Interviewer: The target is the coat protein from Fiersviridae, with this sequence: MSQQADITLNTVVYSSGGTSNGVTVWWNRAAGFAAGFSKLWQTFTQPKTGTQLKLVYQIELPTVATVDTNQFAAGDLMRTSTVQVSAFLAEGSTAAERTDLYLRLKDLVATVAFQAAFKDLNPVYG

The starting minibinder is: DDDDDDDDDAAFLFRVFYLFSKIPQLIRNSNESNEQLRAKIRRRFRRVLRRLRARGLDAFIDMLEEFYEYGLERLDRRQQ

Co-folded model of the target and the binder:
């Protein structure tokens, strides 16, 4: 088990927030308001009866108003977007099998198709 | 097969911090007095704090307090 260290995602530093009961958090406090803090969550669950280990990473990105408008006062939470990566890893899987799966995930998010769906809201249709 | 592991501790924490993030809007949109709102926010905070401790999630209490105190700061600003 590794000691928690800061993580940088897209030039944004997420500071260590600690681990409790298998849940780990990192925070980015750059907004200066609690409502504007961005979060990175990690959970790792070893189910009592299942044959799979569950690993989840989640990024939460709030958008807060920085100026008063007709709809929002400065500091209001306007919206939150989240990304969740959930992996269900067979208890008997090898490191080579899990590495192969990780590499396929890496390639998936780098595809033009994934980026178009995610960034431009333009998913592939058949 | 739709048994939702997302209702685990991480899902609980996500919902809690999201709800507390919306306190400023709750305050802005409410007809209640500041005294009534302060009592409501405090009751919610105390209830959530008990649930955090019951789940063994004590490491996150300090951050929850920051969200709670931000909400109270916004409430005090409402009078101005």
């Amino acid at each position: 088990m590794s000691q928690q260290a800061d993580i940088t995602l897209n030039t944004v530093v997420y500071s260590s927030g600690g681990t409790s009961n298998g849940v780990t958090v990192w925070w980015n406090r750059a907004a200066g308001f609690a409502a504007g803090f961005s979060k990175l969550w990690q959970t790792f669950t070893q189910p009592k009866t299942g044959t799979q280990l569950k690993l989840v990473y989640q990024i939460e990105l709030p958008t807060v108003a920085t100026v008063d408008t007709n709809q929002f006062a400065a500091g209001d939470l306007m919206r939150t977007s989240t990304v969740q990566v959930s992996a269900f890893l067979a208890e008997g899987s090898t490191a080579a099998e899990r590495t192969d799966l990780y590499l396929r995930l890496k390639d998936l998010v780098a595809t033009v198709a994934f980026q178009a769906a995610f960034k431009d809201l333009n998913p592939v249709y058949g | 097969d739709d048994d939702d592991d997302d209702d685990d501790d991480a899902a609980f924490l996500f919902r809690v911090f999201y709800l507390f993030s919306k306190i400023p809007q709750l305050i802005r949109n409410s007809n209640e007095s500041n005294e009534q709102l302060r009592a409501k926010i405090r009751r919610r905070f105390r209830r959530v704090l008990r649930r955090l401790r019951a789940r063994g999630l004590d490491a996150f209490i300090d951050m929850l307090e920051e969200f709670y105190e931000y909400g109270l700061e916004r409430l005090d600003r409402r009078q101005q």

Designer: Every structure and outcome here is a computed prediction, with no binding measurements behind it.

Interviewer: What does L57T/R74M do? Both sit in the binder's third helix, where Leu57 touches target Ser20 and Val23, while Arg74 hydrogen-bonds to target Gly75's backbone and forms a salt bridge with Asp76.

Designer: It is predicted to bind worse, so the starting design remains the incumbent. The binder has no reliable placement. Losing either the hydrophobic contact or the charge pair could be responsible.

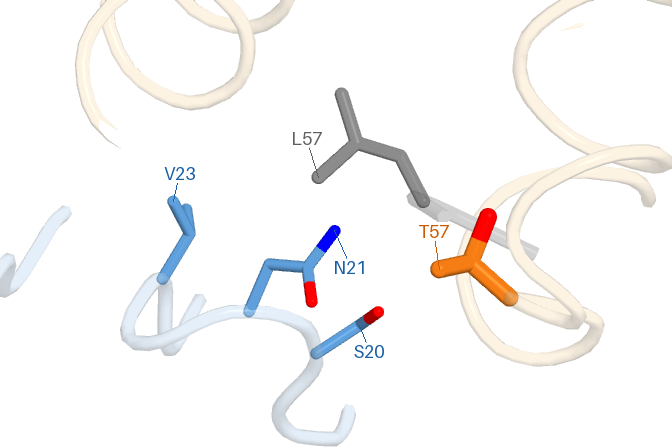
L57T near target Ser20, Asn21 and Val23, with the old side chain gray, the new one orange and target residues blue. These views use one predicted model apiece and draw its polar contacts as dashes; the text counts only contacts that most of the models share.

Interviewer: And F60H? Binder Phe60, also in the third helix, rests against target Ser20, Val23, Val25 and Trp41.

Designer: This variant is predicted to bind better and becomes the incumbent. His60 hydrogen-bonds to target Val23's backbone and touches Thr24 and Val25. A polar ring may suit this strand, though contacts also shift elsewhere, so the bond need not be the cause.

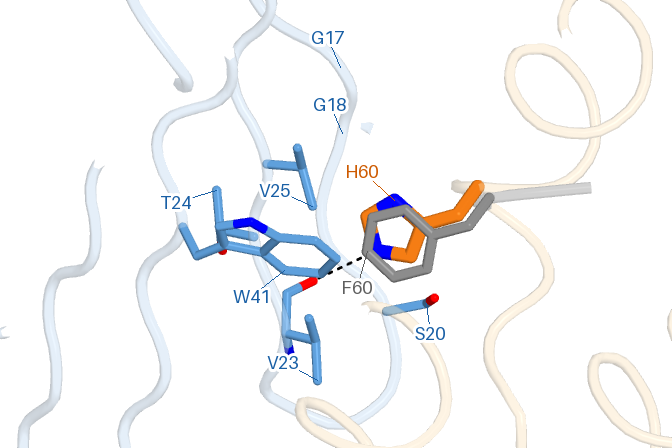
F60H with target Ser20, Val23, Thr24, Val25 and Trp41.

Interviewer: What about Q25I/A54E? Gln25, in the binder's first helix, touches target Asp76 and hydrogen-bonds to Leu77's backbone. Ala54, in the second helix, has no lasting target contact.

Designer: Predicted binding is about the same, and the incumbent stays. Ile25 still meets target Asp76 but cannot make the hydrogen bond, which seems dispensable. Glu54 finds no steady partner.

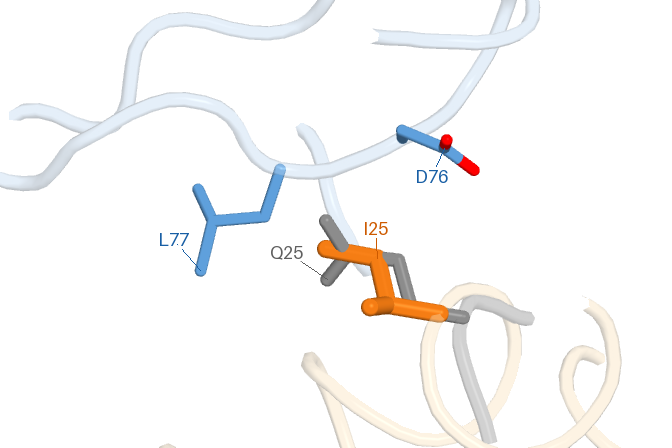
Q25I beside target Asp76 and Leu77.

Interviewer: How does M63V/F67L fare? In the binder's third helix, Met63 lies against target Trp27 and Phe37, and Phe67 against Trp27 and Ala34.

Designer: The pair is predicted to bind worse and is dropped. No dependable complex emerges. Both replacements are hydrophobic but smaller, so they may leave this aromatic patch poorly covered.

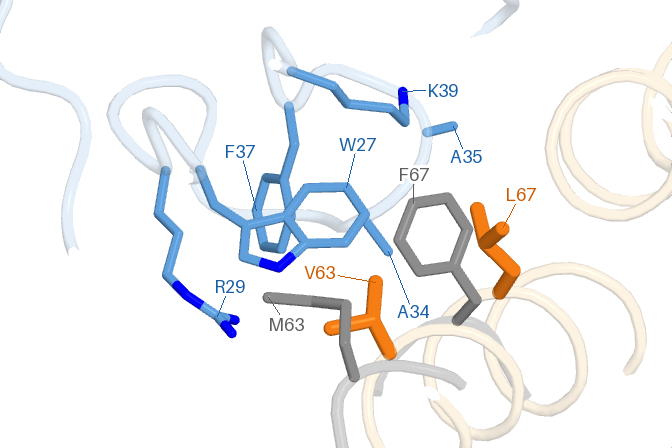
M63V/F67L near target Trp27, Ala34 and Phe37.

Interviewer: Take F14Q. Phe14, in the binder's first helix, contacts target Trp41 and Glu60.

Designer: It is predicted to bind better and joins His60 in the incumbent. Gln14 keeps the contact with target Trp41 and leaves Glu60. Plausibly, it helps to withdraw a hydrophobic ring from a charged group that prefers water.

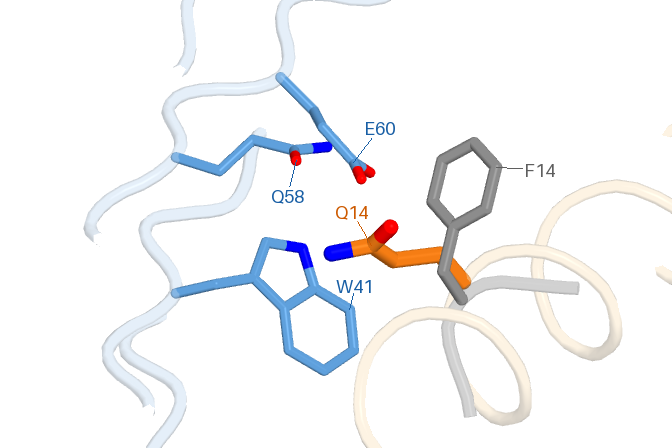
F14Q with target Trp41, Gln58 and Glu60.

Interviewer: And D9N/F67Q? Binder Asp9, in the first helix, hydrogen-bonds to target Asn21, while binder Phe67 covers target Trp27 and Ala34.

Designer: The incumbent holds, because this variant is predicted to bind worse. Asn9 bonds to target Asn21's backbone. Gln67 touches target Ala34 and bonds to its backbone, but misses Trp27, and binder Tyr70 loses Ala34. I suspect the missing aromatic contact, although neither replacement is isolated.

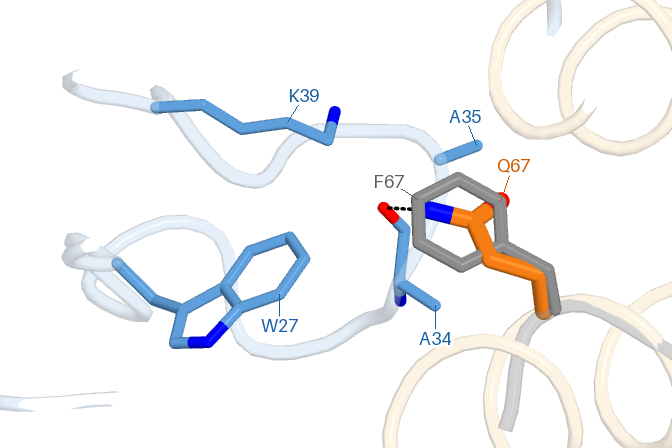
F67Q near target Trp27, Ala34 and Ala35.

Interviewer: What happens with Q25M? Binder Gln25 still touches target Asp76 and bonds to Leu77's backbone.

Designer: It is predicted to bind about as well and is not kept. Met25 reaches target Phe72 as well as Asp76, perhaps trading the hydrogen bond for a hydrophobic contact of similar worth.

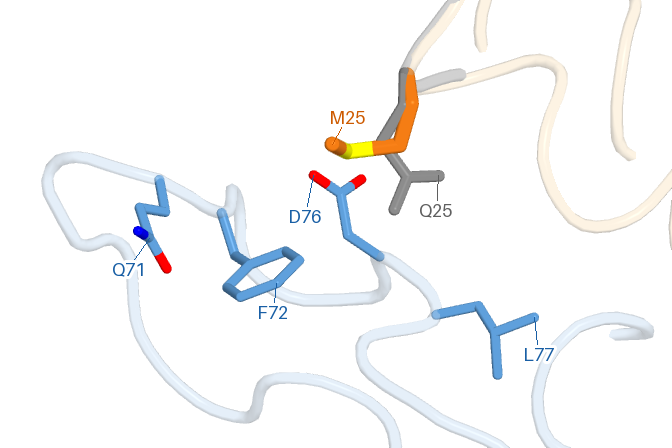
Q25M with target Phe72, Asp76 and Leu77.

Interviewer: Consider Q14V/H60L. Binder Gln14 touches target Trp41, and binder His60 bonds to target Val23's backbone and touches Val25.

Designer: This one is predicted to bind worse, so both incumbent residues stay. Val14 meets target Glu60 instead of Trp41, and Leu60 contacts Val25 and Trp41 without the bond. Binder Phe17 also loses target Trp27. Putting a hydrophobic group beside the glutamate again may contribute, but the effects cannot be separated.

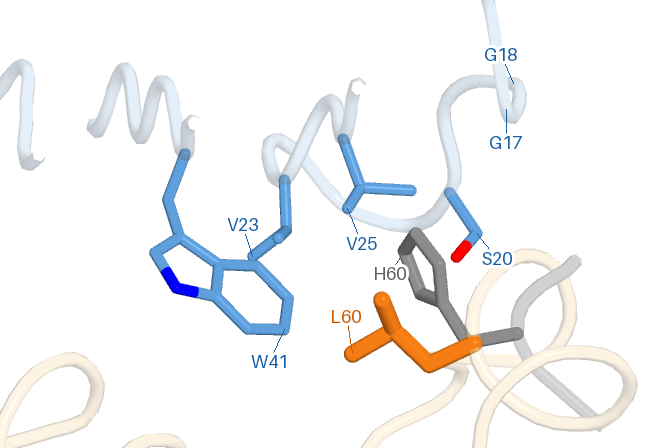
H60L with target Val23, Val25 and Trp41.

Interviewer: What about M63F alone? Binder Met63 sits against target Trp27 and Phe37.

Designer: Phenylalanine is predicted to bind worse here and is set aside. It touches target Gly17, Trp27 and Arg29 but not Phe37, and binder Ala59 loses target Thr19. A flexible methionine probably fits between the target's rings more easily than a rigid ring does.

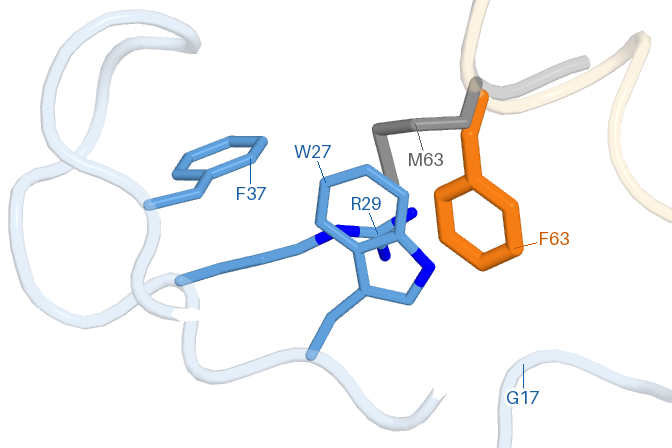
M63F among target Gly17, Trp27, Arg29 and Phe37.

Interviewer: And E66P/F67L? Glu66, in the binder's third helix, only grazes target Arg29, Ala34 and Phe37. Its neighbour Phe67 contacts target Trp27 and Ala34.

Designer: The variant is predicted to bind far worse and is discarded. Pro66 just brushes target Ala34, while Leu67 touches Ala34 and Ala35 but not Trp27. Proline lacks the backbone hydrogen that the middle of a helix needs, so distortion may compound the lost ring contact.

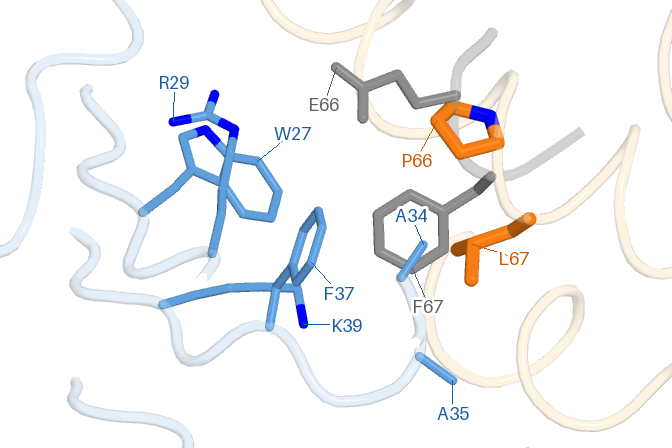
E66P/F67L near target Trp27, Arg29, Ala34, Ala35 and Phe37.

Interviewer: How about G56R/E66V? Gly56, in the loop before the binder's third helix, hydrogen-bonds through its backbone to target Ser20. Binder Glu66 has those same faint contacts.

Designer: Together they are predicted to bind better, and both enter the incumbent. Arg56 lies against target Asn21, Val66 lightly touches Arg29 and Phe37, and binder Phe67 gains target Phe37. The gain could come from the added loop contact or from a more hydrophobic setting for Phe37.

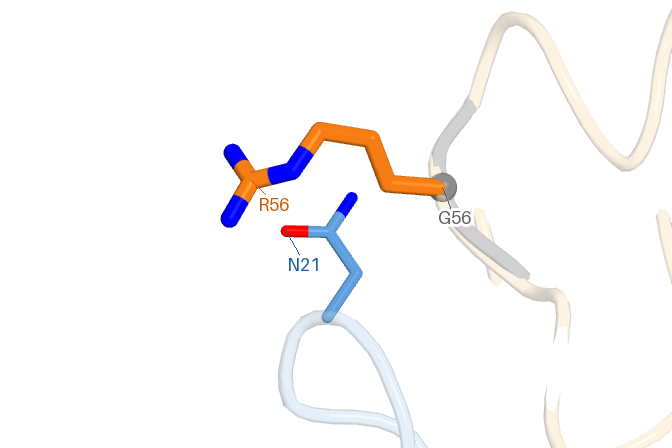
G56R beside target Asn21.

Interviewer: What does M63E/F67E do? Binder Met63 now touches target Trp27, Arg29 and Phe37, and binder Phe67 touches target Trp27, Ala34 and Phe37.

Designer: It is predicted to bind far worse, with no trustworthy placement, and the incumbent stands. Burying two negative charges against aromatic rings is probably too costly, even with the target's arginine nearby.

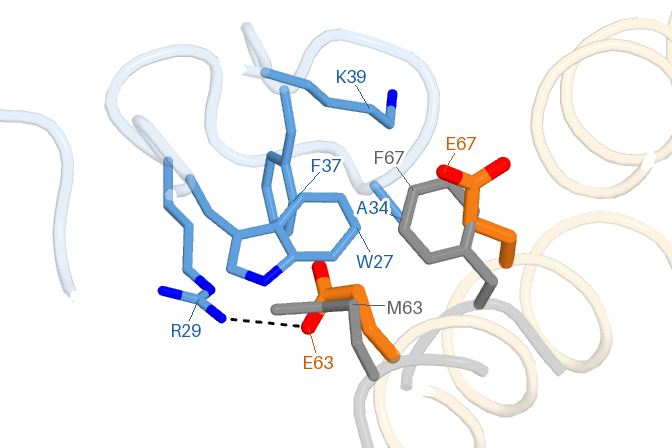
M63E/F67E near target Trp27, Arg29, Ala34 and Phe37.

Interviewer: And H60W/F67I? Binder His60 bonds to target Val23's backbone and touches Thr24 and Val25, while binder Phe67 keeps the contacts just described.

Designer: This pair is also predicted to bind far worse and is dropped. The complex is too uncertain to read contacts from. Tryptophan may crowd the target's strand, isoleucine may fall short of Trp27, or both.

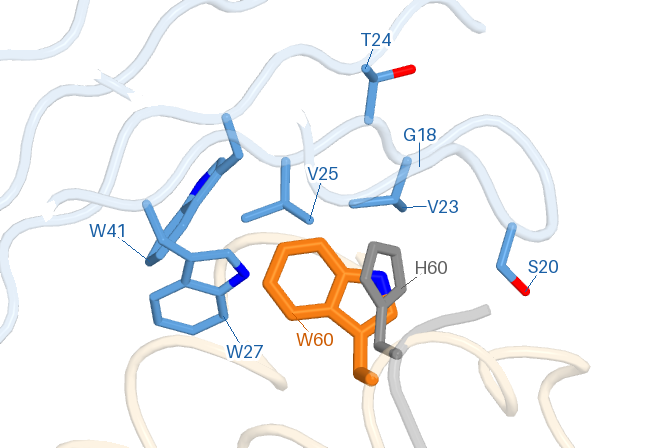
H60W near target Val23, Thr24, Val25 and Trp41.

Interviewer: What about D6P/D9N? At the start of the binder's first helix, Asp6 has no steady target contact, and Asp9 hydrogen-bonds to target Asn21.

Designer: The variant is predicted to bind better and takes over as incumbent. Pro6 nestles against target Gly22, Thr43 and Thr45, while Asn9 only skims Asn21 and Val23. Binder Asp7 gains a hydrogen bond to target Thr43 and a salt bridge with Lys54. Proline is well tolerated in a helix's first turn and may help seat this end, though the credit belongs to the pair.

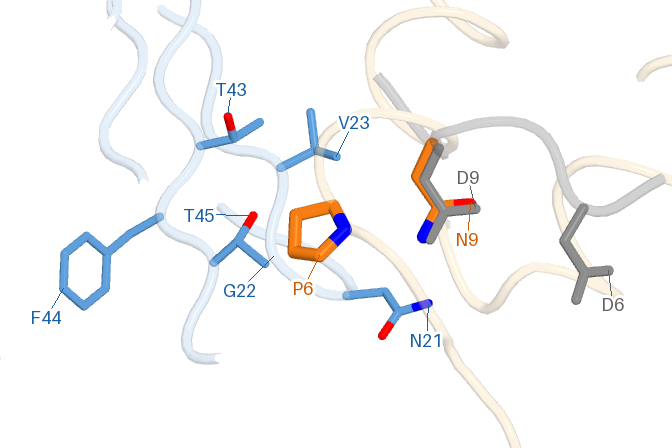
D6P/D9N, with the old binder laid onto the new pose, near target Asn21, Gly22, Val23, Thr43 and Thr45.

Interviewer: Take N29Q/H60F. Asn29, in the binder's first helix, has no lasting target contact. Binder His60 bonds to target Val23's backbone and touches Val25.

Designer: Predicted binding is essentially unchanged, so the incumbent stays. Gln29 finds no partner, and Phe60 spreads across target Gly18, Thr19, Ser20, Val23 and Val25. That broad contact may offset the lost bond, so histidine's earlier advantage seems to depend on context.

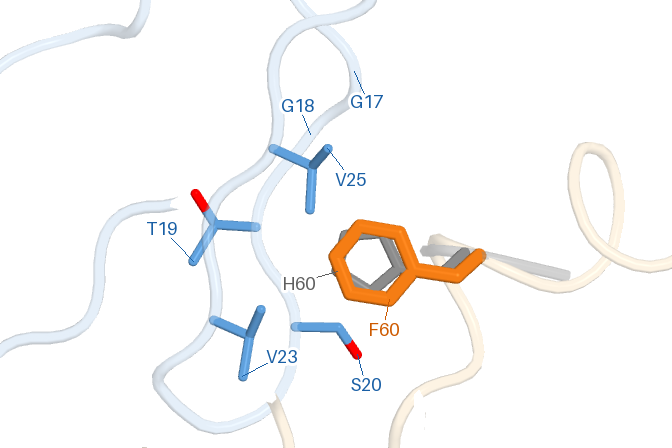
H60F with target Gly18, Thr19, Ser20, Val23 and Val25.

Interviewer: And D7H/R56H? Binder Asp7 bonds to target Thr43 and pairs with Lys54, while binder Arg56 touches and hydrogen-bonds to target Asn21.

Designer: It is predicted to bind about equally well and is not adopted. His7 grazes target Thr43, Lys54, Val56 and Gln84, and His56 still touches Asn21. The contacts don't explain why losing those polar bonds costs so little.

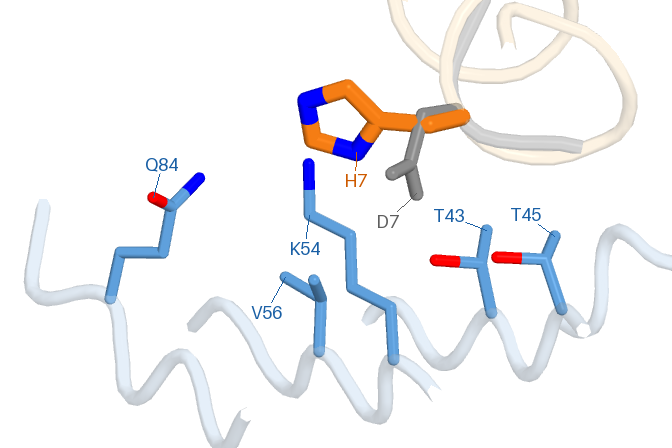
D7H near target Thr43, Lys54, Val56 and Gln84.

Interviewer: What about A10L? Ala10, in the binder's first helix, touches target Val23.

Designer: The prediction is for similar binding, so alanine stays. Leu10 reaches target Trp41 and Thr43 as well as Val23, but binder Leu57 loses target Val23 and binder Val66 loses target Phe37. The gains and losses may cancel.

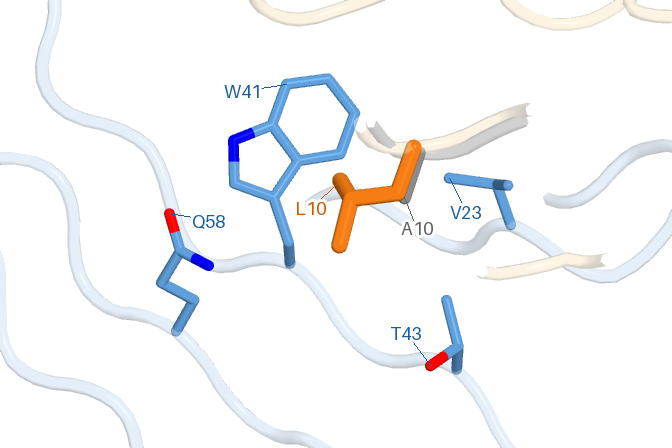
A10L with target Val23, Trp41 and Thr43.

Interviewer: And Q25I/Q36E? Neither binder Gln25 nor Gln36, in the second helix, has a steady target contact in this incumbent.

Designer: Again, predicted binding is about the same, and the incumbent remains. Ile25 brushes target Leu77 and Glu36 makes no lasting contact, so both probably lie too far out to matter.

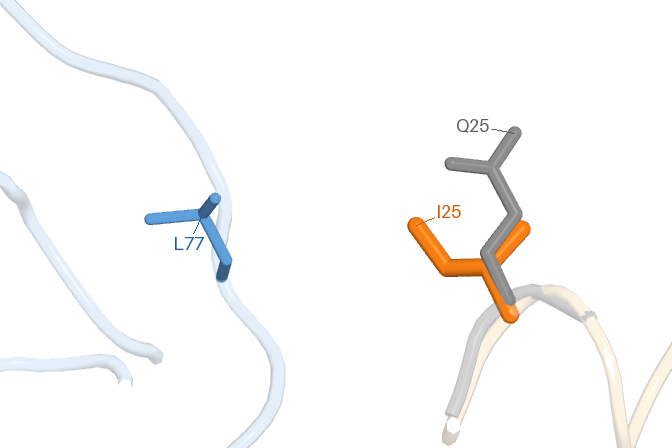
Q25I beside target Leu77.

Interviewer: Which design comes out best overall?

Designer: The one carrying D6P/D9N/F14Q/G56R/F60H/E66V. It is predicted to bind far better than the start, with a confidently modelled interface. Its sequence is: DDDDDPDDNAAFLQRVFYLFSKIPQLIRNSNESNEQLRAKIRRRFRRVLRRLRARRLDAHIDMLEVFYEYGLERLDRRQQ

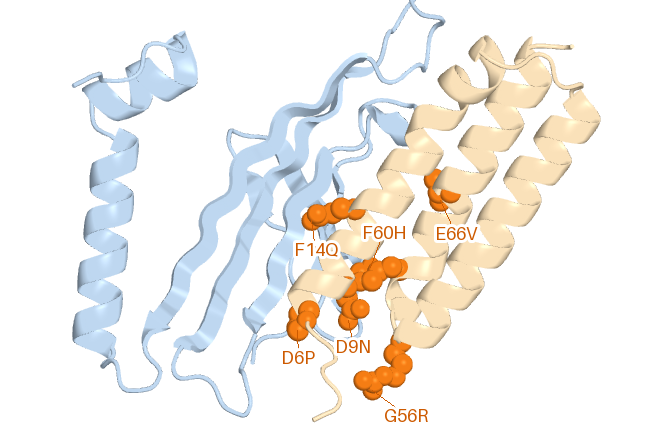
The whole final complex, with the target pale blue, the binder pale orange and side chains that differ from the start as orange spheres.

Interviewer: So what does this target want from a binder?

Designer: The predictions favor hydrophobic cover for the target's Trp27, Phe37 and Trp41. Binder Leu13 and Phe17 supply it from the first helix, and flexible Met63 and aromatic Phe67 from the third. Every variant replacing Met63 or Phe67 is predicted to bind worse, though only M63F is isolated. Binder Tyr70 extends the cover to target Phe33, Ala34 and Ala35.

Around that core, they favor polar Gln14 on the binder beside target Trp41, and a modest ring at binder position 60 along target Val23 and Val25: histidine or, in the later setting, phenylalanine. They also favor the binder pairs Pro6 with Asn9 and Arg56 with Val66, and keeping Leu57 with Arg74. Binder position 25 tolerates change, and extra bulk at 10 brings no clear gain.

The predictions argue against charged or smaller side chains at binder positions 63 and 67, and against a ring at 63. Proline at 66 and tryptophan at 60 are suspect too, though each appears only alongside the loss of Phe67.